The target is the bacterial molybdenum cofactor carrier.

Target sequence: MQGKHLATVIQIVSGGQTGADRAALDWAIQQGIAHGGWCPRGRRADEAAPIDMRYHLRETPSDEYAQRTEWNVRDSDGTVIFTYASALTGGSALTLQLAQQYQKPALHIHQACEHPADLLLTFLRQHNIHILNIAGPRAASEPDIGPFVIAVLDQALQRIA

Starting minibinder sequence: SQEELARRRAELKRQLHERIDEYDDPHMEQVGIEAEIAATGDGVTKRELRARLAVVKAQAQEVNQQAEDLEAQLREVIALMAQ

Co-folded model of the target and the binder:
Amino acid sequence: MQGKHLATVIQIVSGGQTGADRAALDWAIQQGIAHGGWCPRGRRADEAAPIDMRYHLRETPSDEYAQRTEWNVRDSDGTVIFTYASALTGGSALTLQLAQQYQKPALHIHQACEHPADLLLTFLRQHNIHILNIAGPRAASEPDIGPFVIAVLDQALQRIA
Amino acid sequence: SQEELARRRAELKRQLHERIDEYDDPHMEQVGIEAEIAATGDGVTKRELRARLAVVKAQAQEVNQQAEDLEAQLREVIALMAQ
């Protein structure tokens, strides 16, 4: 009631990595929507410096990226995987595999999707998602991923405004 | 020199990104084997799967260690550039 929401979502979580993860956290902060999630021990990302403390992330016991990916799937109500390319590869494919194993809802949105904001909103409502995990590739892998994530989230927020 | 440090930083970042990409494959295999162990009732099959799991986990850990070493080198270069 006090916090700003994206439809049913009261908190956005991610792993804090560059690209999709960071864009989701930056967007949530800018919109005044609660954020969080797990990051690896040491606040590791594909940058030398630890993830900035402005991102309210908890550290997993392991310094391996995979544990924080697993725990973000486990500790959320559902996962949206953003990619610019239409195929899921690497860590994005791992995220989908983990969601299936935890029997958690997952949605893949890529840049060729028609009406991606409507897909997102339908997914959120259909599964009554309050804690949304957002995943996708690193900026180094898909440089356009961050702007894409932000554009879809902006469009979704505008539709419910 | 600052120019040499900048080239080293760029190369370390490239190598780090490669190691992070390489980590996902053995970890996906690890998750799959863990699921098979949970689904299997046969003790002999479980033992074989656990042996495979140990190998795959060691592979993932080695790649992760290489990434950590690159992160440490990258931190050192950035610190030198700040002088």

Every structure and binding outcome here is a computed prediction, and none has been measured.

Problem: In the binder's first helix, D21 forms a salt bridge with target R138. Assess whether D21L damages binding.

Solution: It does; predicted binding suffers, and the starting sequence remains the working design. The variant cannot be placed reliably on the target, so its contacts are unknown. Leucine has no charge to offer arginine, which makes the loss of the salt bridge a likely cause.

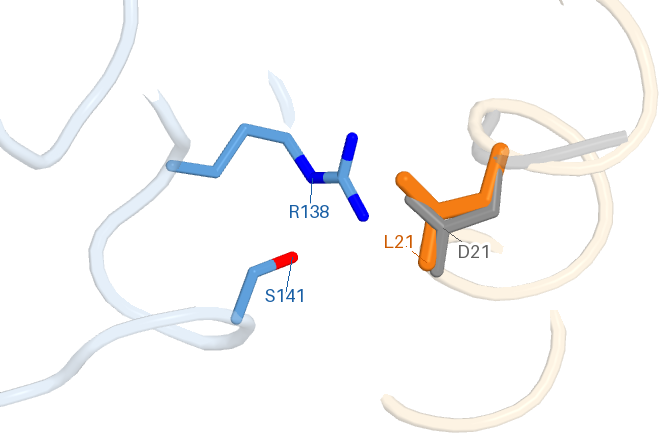
D21L overlaid on the earlier design's pose, with the old side chain in gray, the new one in orange and target R138 and S141 in blue. The close-ups each come from a single predicted structure, whose polar contacts are dashed; the discussion ignores those that don't recur across predictions.

Problem: N64, in the binder's second helix, hydrogen-bonds to target R44 and D63 and rests against target E64. Does N64K render the binder less effective?

Solution: Yes, it is predicted to be less effective, so N64 stays. No dependable bound structure emerges. Asparagine's short amide can both donate and accept hydrogen bonds, whereas lysine only donates and may be repelled by target R44.

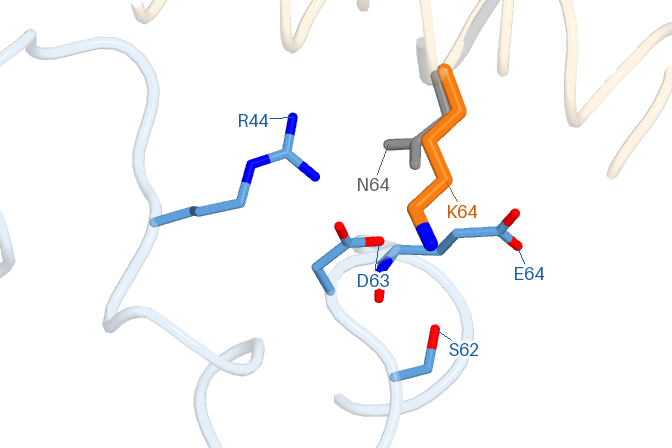
N64K overlaid on the earlier pose, with target R44, S62, D63 and E64.

Problem: Binder H17, in the first helix, lies against target D46 and A140, hydrogen-bonds to D46 and shares a backbone hydrogen bond with target R138. Say whether H17K raises binding.

Solution: It doesn't; it lowers predicted binding and is dropped. Where the variant sits is uncertain. Lysine could in principle pair with target D46, but a flexible chain may be a poor substitute for a compact ring here.

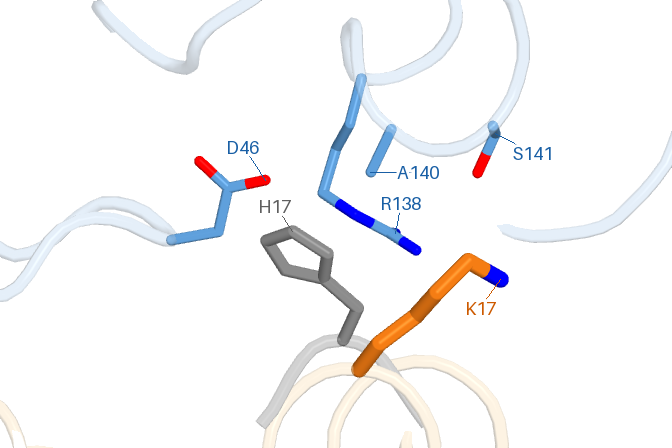
H17K overlaid on the earlier pose, with target D46, R138, A140 and S141.

Problem: This step combines H17Y and I20Q. Binder H17 contacts target D46, R138 and A140, while I20, one turn along, nestles against target D46, Y65 and R138. Is the variant likely to gain or lose affinity?

Solution: It is predicted to lose affinity, and neither edit is kept. There is no trustworthy complex to inspect. Tyrosine may be too large, or glutamine too polar to replace isoleucine, but the two effects cannot be separated.

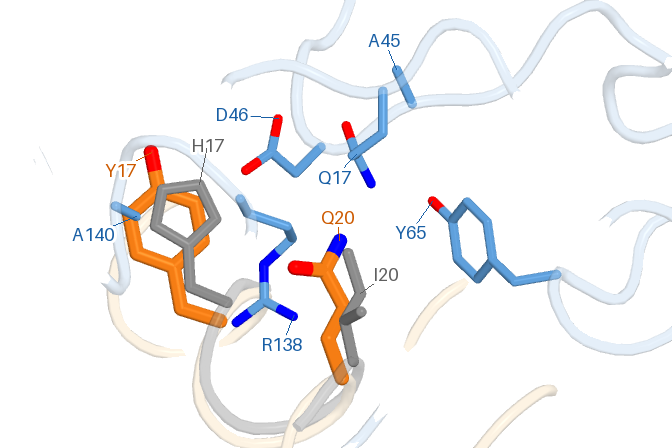
H17Y and I20Q overlaid on the earlier pose, with target Q17, A45, D46, Y65, R138 and A140.

Problem: E71, in the binder's second helix, makes a salt bridge with target R44 and a hydrogen bond to target Y65. Does E71D help or hurt?

Solution: It hurts predicted binding, so E71 stays. The variant's placement is unresolved. Aspartate preserves the charge but is one carbon shorter, which suggests that reach matters at this position.

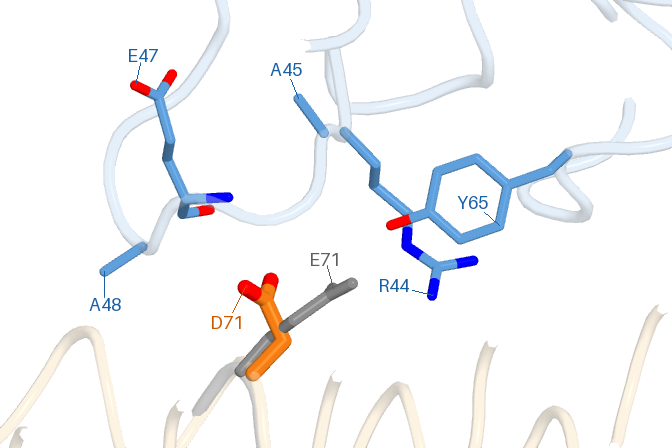
E71D overlaid on the earlier pose, with target R44, A45, E47, A48 and Y65.

Problem: A turn further along the second helix, binder L74 leans on target A48. How does L74Y affect recognition of the target?

Solution: Recognition is expected to suffer, and the edit is set aside. No clear binding arrangement is found. A broad ring with a polar tip may fit less easily than leucine against this alanine in a target loop.

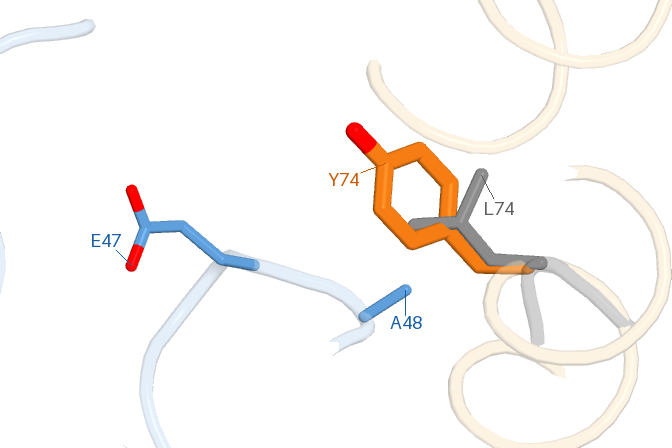
L74Y overlaid on the earlier pose, with target E47 and A48.

Problem: D21E lengthens the binder side chain that pairs with target R138, while keeping its negative charge. Assess whether this damages binding.

Solution: It does; computed binding weakens, and D21 is retained. The new contacts cannot be read with confidence. Since both leucine and glutamate fall short, the position seems to need aspartate's length as well as its charge.

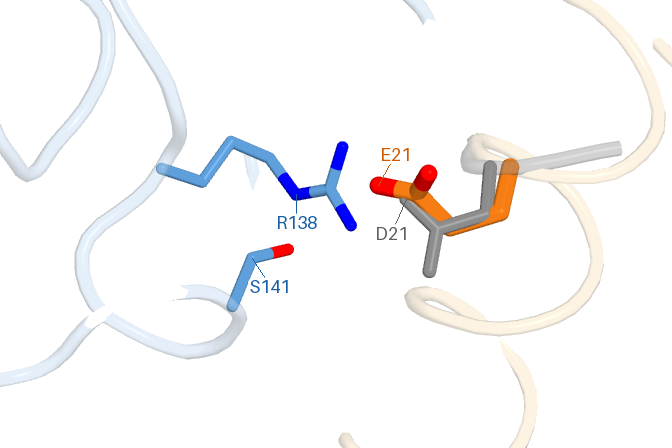
D21E overlaid on the earlier pose, with target R138 and S141.

Problem: Binder I78, near the end of the second helix, only grazes target A48. Does I78R make the binder less effective?

Solution: No, it is predicted to be far more effective, and this variant becomes the working design. R78 hydrogen-bonds to the backbone of target E47 and A48. Arginine is long and rich in hydrogen-bond donors, so it probably reaches loop carbonyls that isoleucine cannot use.

Elsewhere, binder E71 gains contact with target A48. Binder L16 loses its contact with target D46, H17 its hydrogen bond to that residue, and E68 its salt bridge with target R44. The new hold on the loop apparently outweighs these losses.

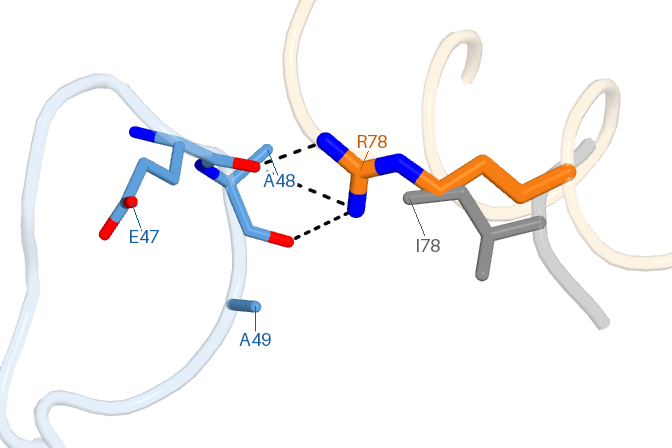
I78R with target E47, A48 and A49.

Problem: Y23, in the binder's first helix, hydrogen-bonds to target E64 and lies against both that residue and target A66. Say whether Y23R raises binding.

Solution: It doesn't; predicted binding falls sharply, and the working design keeps Y23. The variant has no reliable placement. Although arginine looks like a natural partner for glutamate, the fit of the aromatic ring may matter more than an added charge.

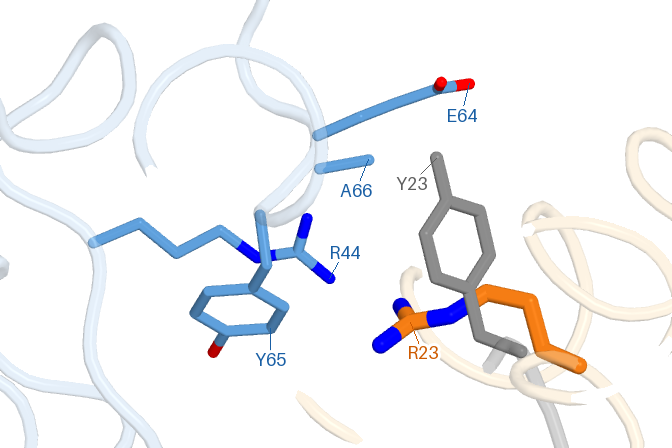
Y23R overlaid on the earlier pose, with target R44, E64, Y65 and A66.

Problem: Binder A67, in the second helix, makes only glancing contact with target R44. Assess whether the A67W variant is likely to gain or lose affinity.

Solution: It is expected to lose a great deal of affinity, so A67 stays. Without a credible complex, the cause is a guess: tryptophan may crowd target R44, which binder N64 and E71 both engage.

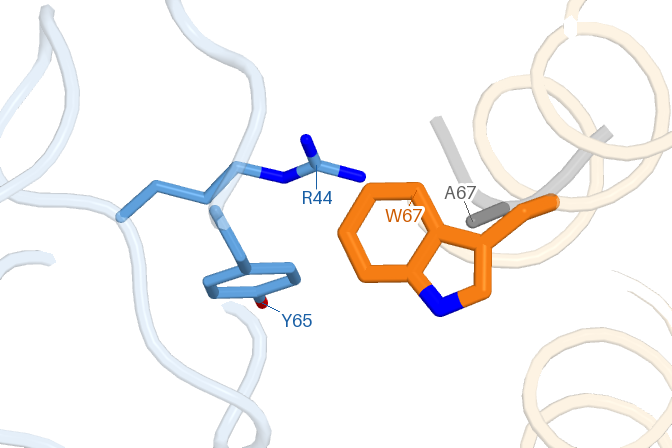
A67W overlaid on the earlier pose, with target R44 and Y65.

Problem: Binder L74 still rests on target A48, now with R78 a turn away. Does L74F help or hurt?

Solution: It hurts predicted binding badly and is discarded. The bound geometry is uncertain. Phenylalanine lacks tyrosine's hydroxyl and also loses, so the bulk or flat shape of the ring is the likelier difficulty for both.

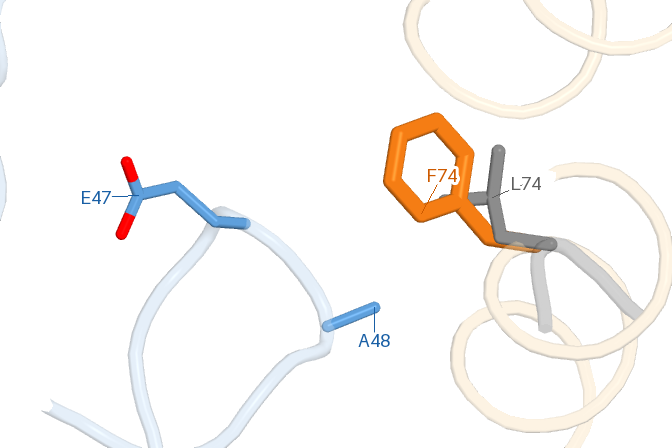
L74F overlaid on the earlier pose, with target E47 and A48.

Problem: This step pairs I20F with E68D. Binder I20 sits against target D46, Y65 and R138, while E68, in the second helix, lies near the similarly charged target D63. What happens to recognition?

Solution: Modelled recognition suffers greatly, and both edits are dropped. No firm picture of the complex results. Phenylalanine may overfill isoleucine's space, and aspartate keeps a negative charge near target D63, but neither edit can be blamed alone.

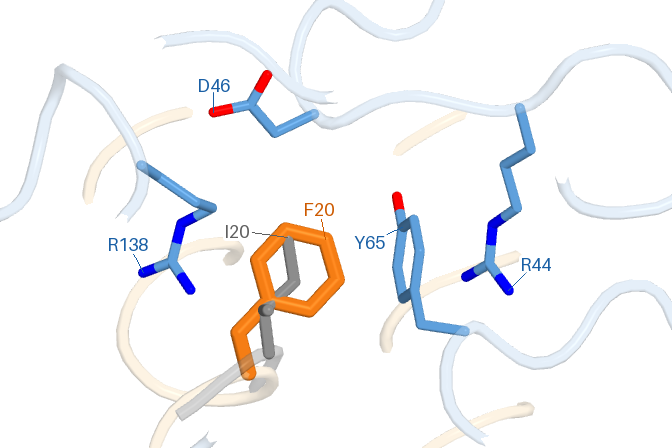
I20F overlaid on the earlier pose, with target R44, D46, Y65 and R138.

Problem: D24, in the binder's first helix, touches target G90 and hydrogen-bonds to the backbone of target G91. Assess whether D24S damages binding.

Solution: It does; predicted binding declines, so D24 stays. S24 contacts target L94 in place of the glycines. Binder M28 gains contact with target Q97, while Y23 no longer rests on target A66. The lost backbone bond probably matters, as aspartate is well suited to the exposed amide groups at the start of a helix.

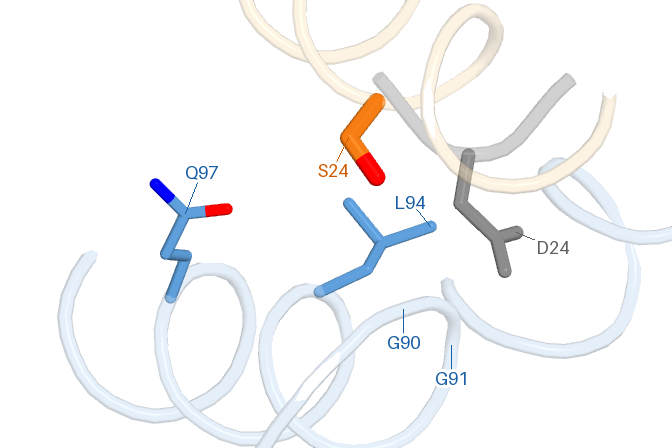
D24S with target G90, G91, L94 and Q97.

Problem: Q61G and E68K both alter the binder's second helix. Q61 merely brushes target E64, and E68 sits close to the negative charge of target D63. Is this variant likely to gain or lose affinity?

Solution: It is predicted to gain affinity, and both edits join I78R in the working design. K68 forms a salt bridge with target D63 and lies against both D63 and target R44. G61 remains marginal to the interface, and binder E71 loses its close packing with R44. Turning repulsion into attraction is a plausible explanation, though this step does not isolate either edit.

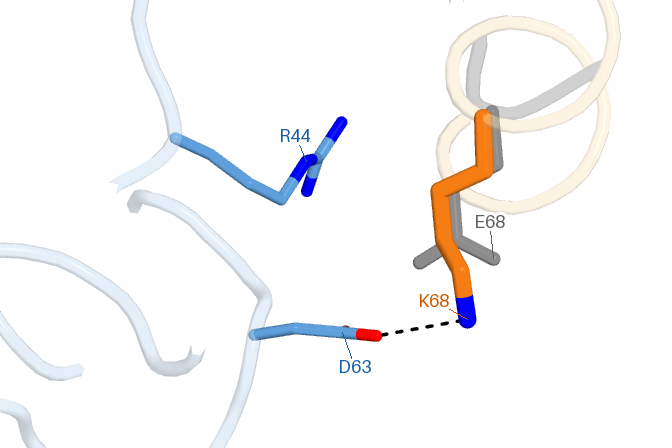
E68K with target R44 and D63.

Problem: Binder K68 now lies along target R44 and pairs with target D63. Does K68Y help or hurt?

Solution: It hurts computed binding severely, and K68 is kept. The variant's contacts are unresolved, but neutral tyrosine cannot replace a salt bridge. This supports a role for positive charge here, although the ring's bulk could also be responsible.

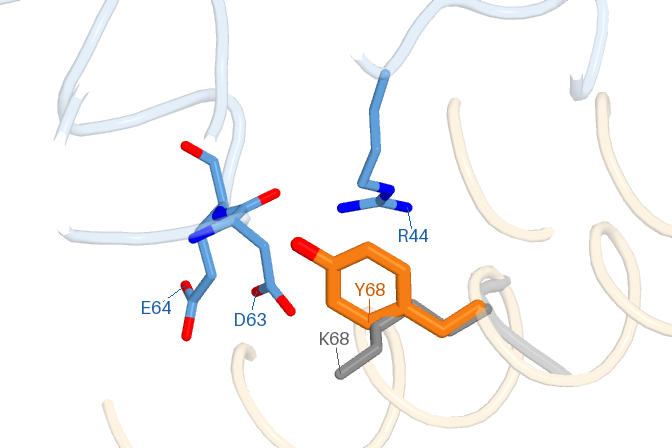
K68Y overlaid on the earlier pose, with target R44, D63 and E64.

Problem: H27, in the binder's first helix, presses against target A66 and L94. What effect does H27A have on how well the binder recognises the target?

Solution: Predicted recognition improves, and H27A enters the working design. A27 scarcely reaches either target residue, but other binder positions gain contacts. Y23 hydrogen-bonds to the backbone of target A66, M28 shares a backbone hydrogen bond with target Q97, and A35 meets target Q101. A small, helix-favoring alanine may let the first helix settle more closely against the target.

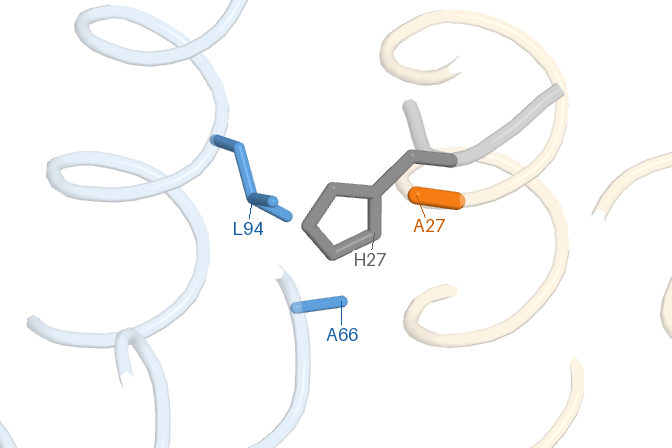
H27A with target A66 and L94.

The best design in the series carries H27A, Q61G, E68K and I78R. It is predicted to bind far better than the start, and its interface is modelled with confidence.

Final sequence: SQEELARRRAELKRQLHERIDEYDDPAMEQVGIEAEIAATGDGVTKRELRARLAVVKAQAGEVNQQAKDLEAQLREVRALMAQ

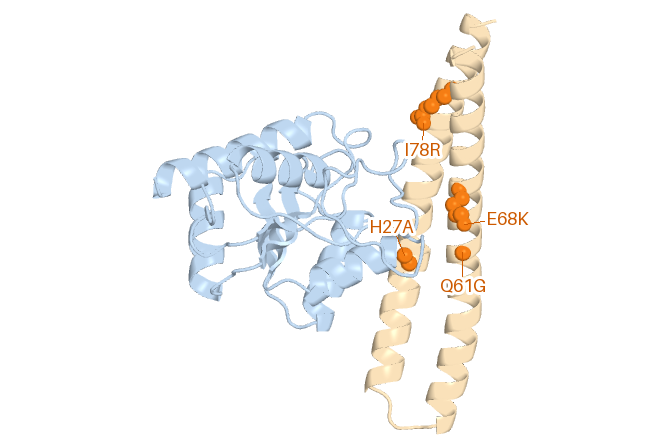
The whole final complex, with the target in pale blue, the binder in pale orange and the side chains that differ from the start as orange spheres.

Along the binder's first helix, the predictions favor H17 and a compact, nonpolar I20 against target D46 and R138, although position 20 is only varied alongside other edits. They favor short acids at 21 and 24, facing target R138 and the G91 backbone, tyrosine at 23 beside target E64 and A66, and a small residue at 27. Binder M28, V31 and A35, which are never varied, add nonpolar contact along the target helix from A93 to Q101.

On the second helix, they favor polar groups matched in charge and reach: asparagine at 64 for target R44 and D63, lysine at 68 for D63, glutamate at 71 for R44, and arginine at 78 for the backbone of target E47 and A48. Leucine suits position 74, while the contribution of binder G61 is unknown.

The predictions argue against aromatic rings at binder positions 67, 68 and 74, against changing the length of the acids at 21 and 71, and against serine at 24. They also discourage replacing H17, Y23 or N64 with a long, positive side chain merely because a target acid lies nearby.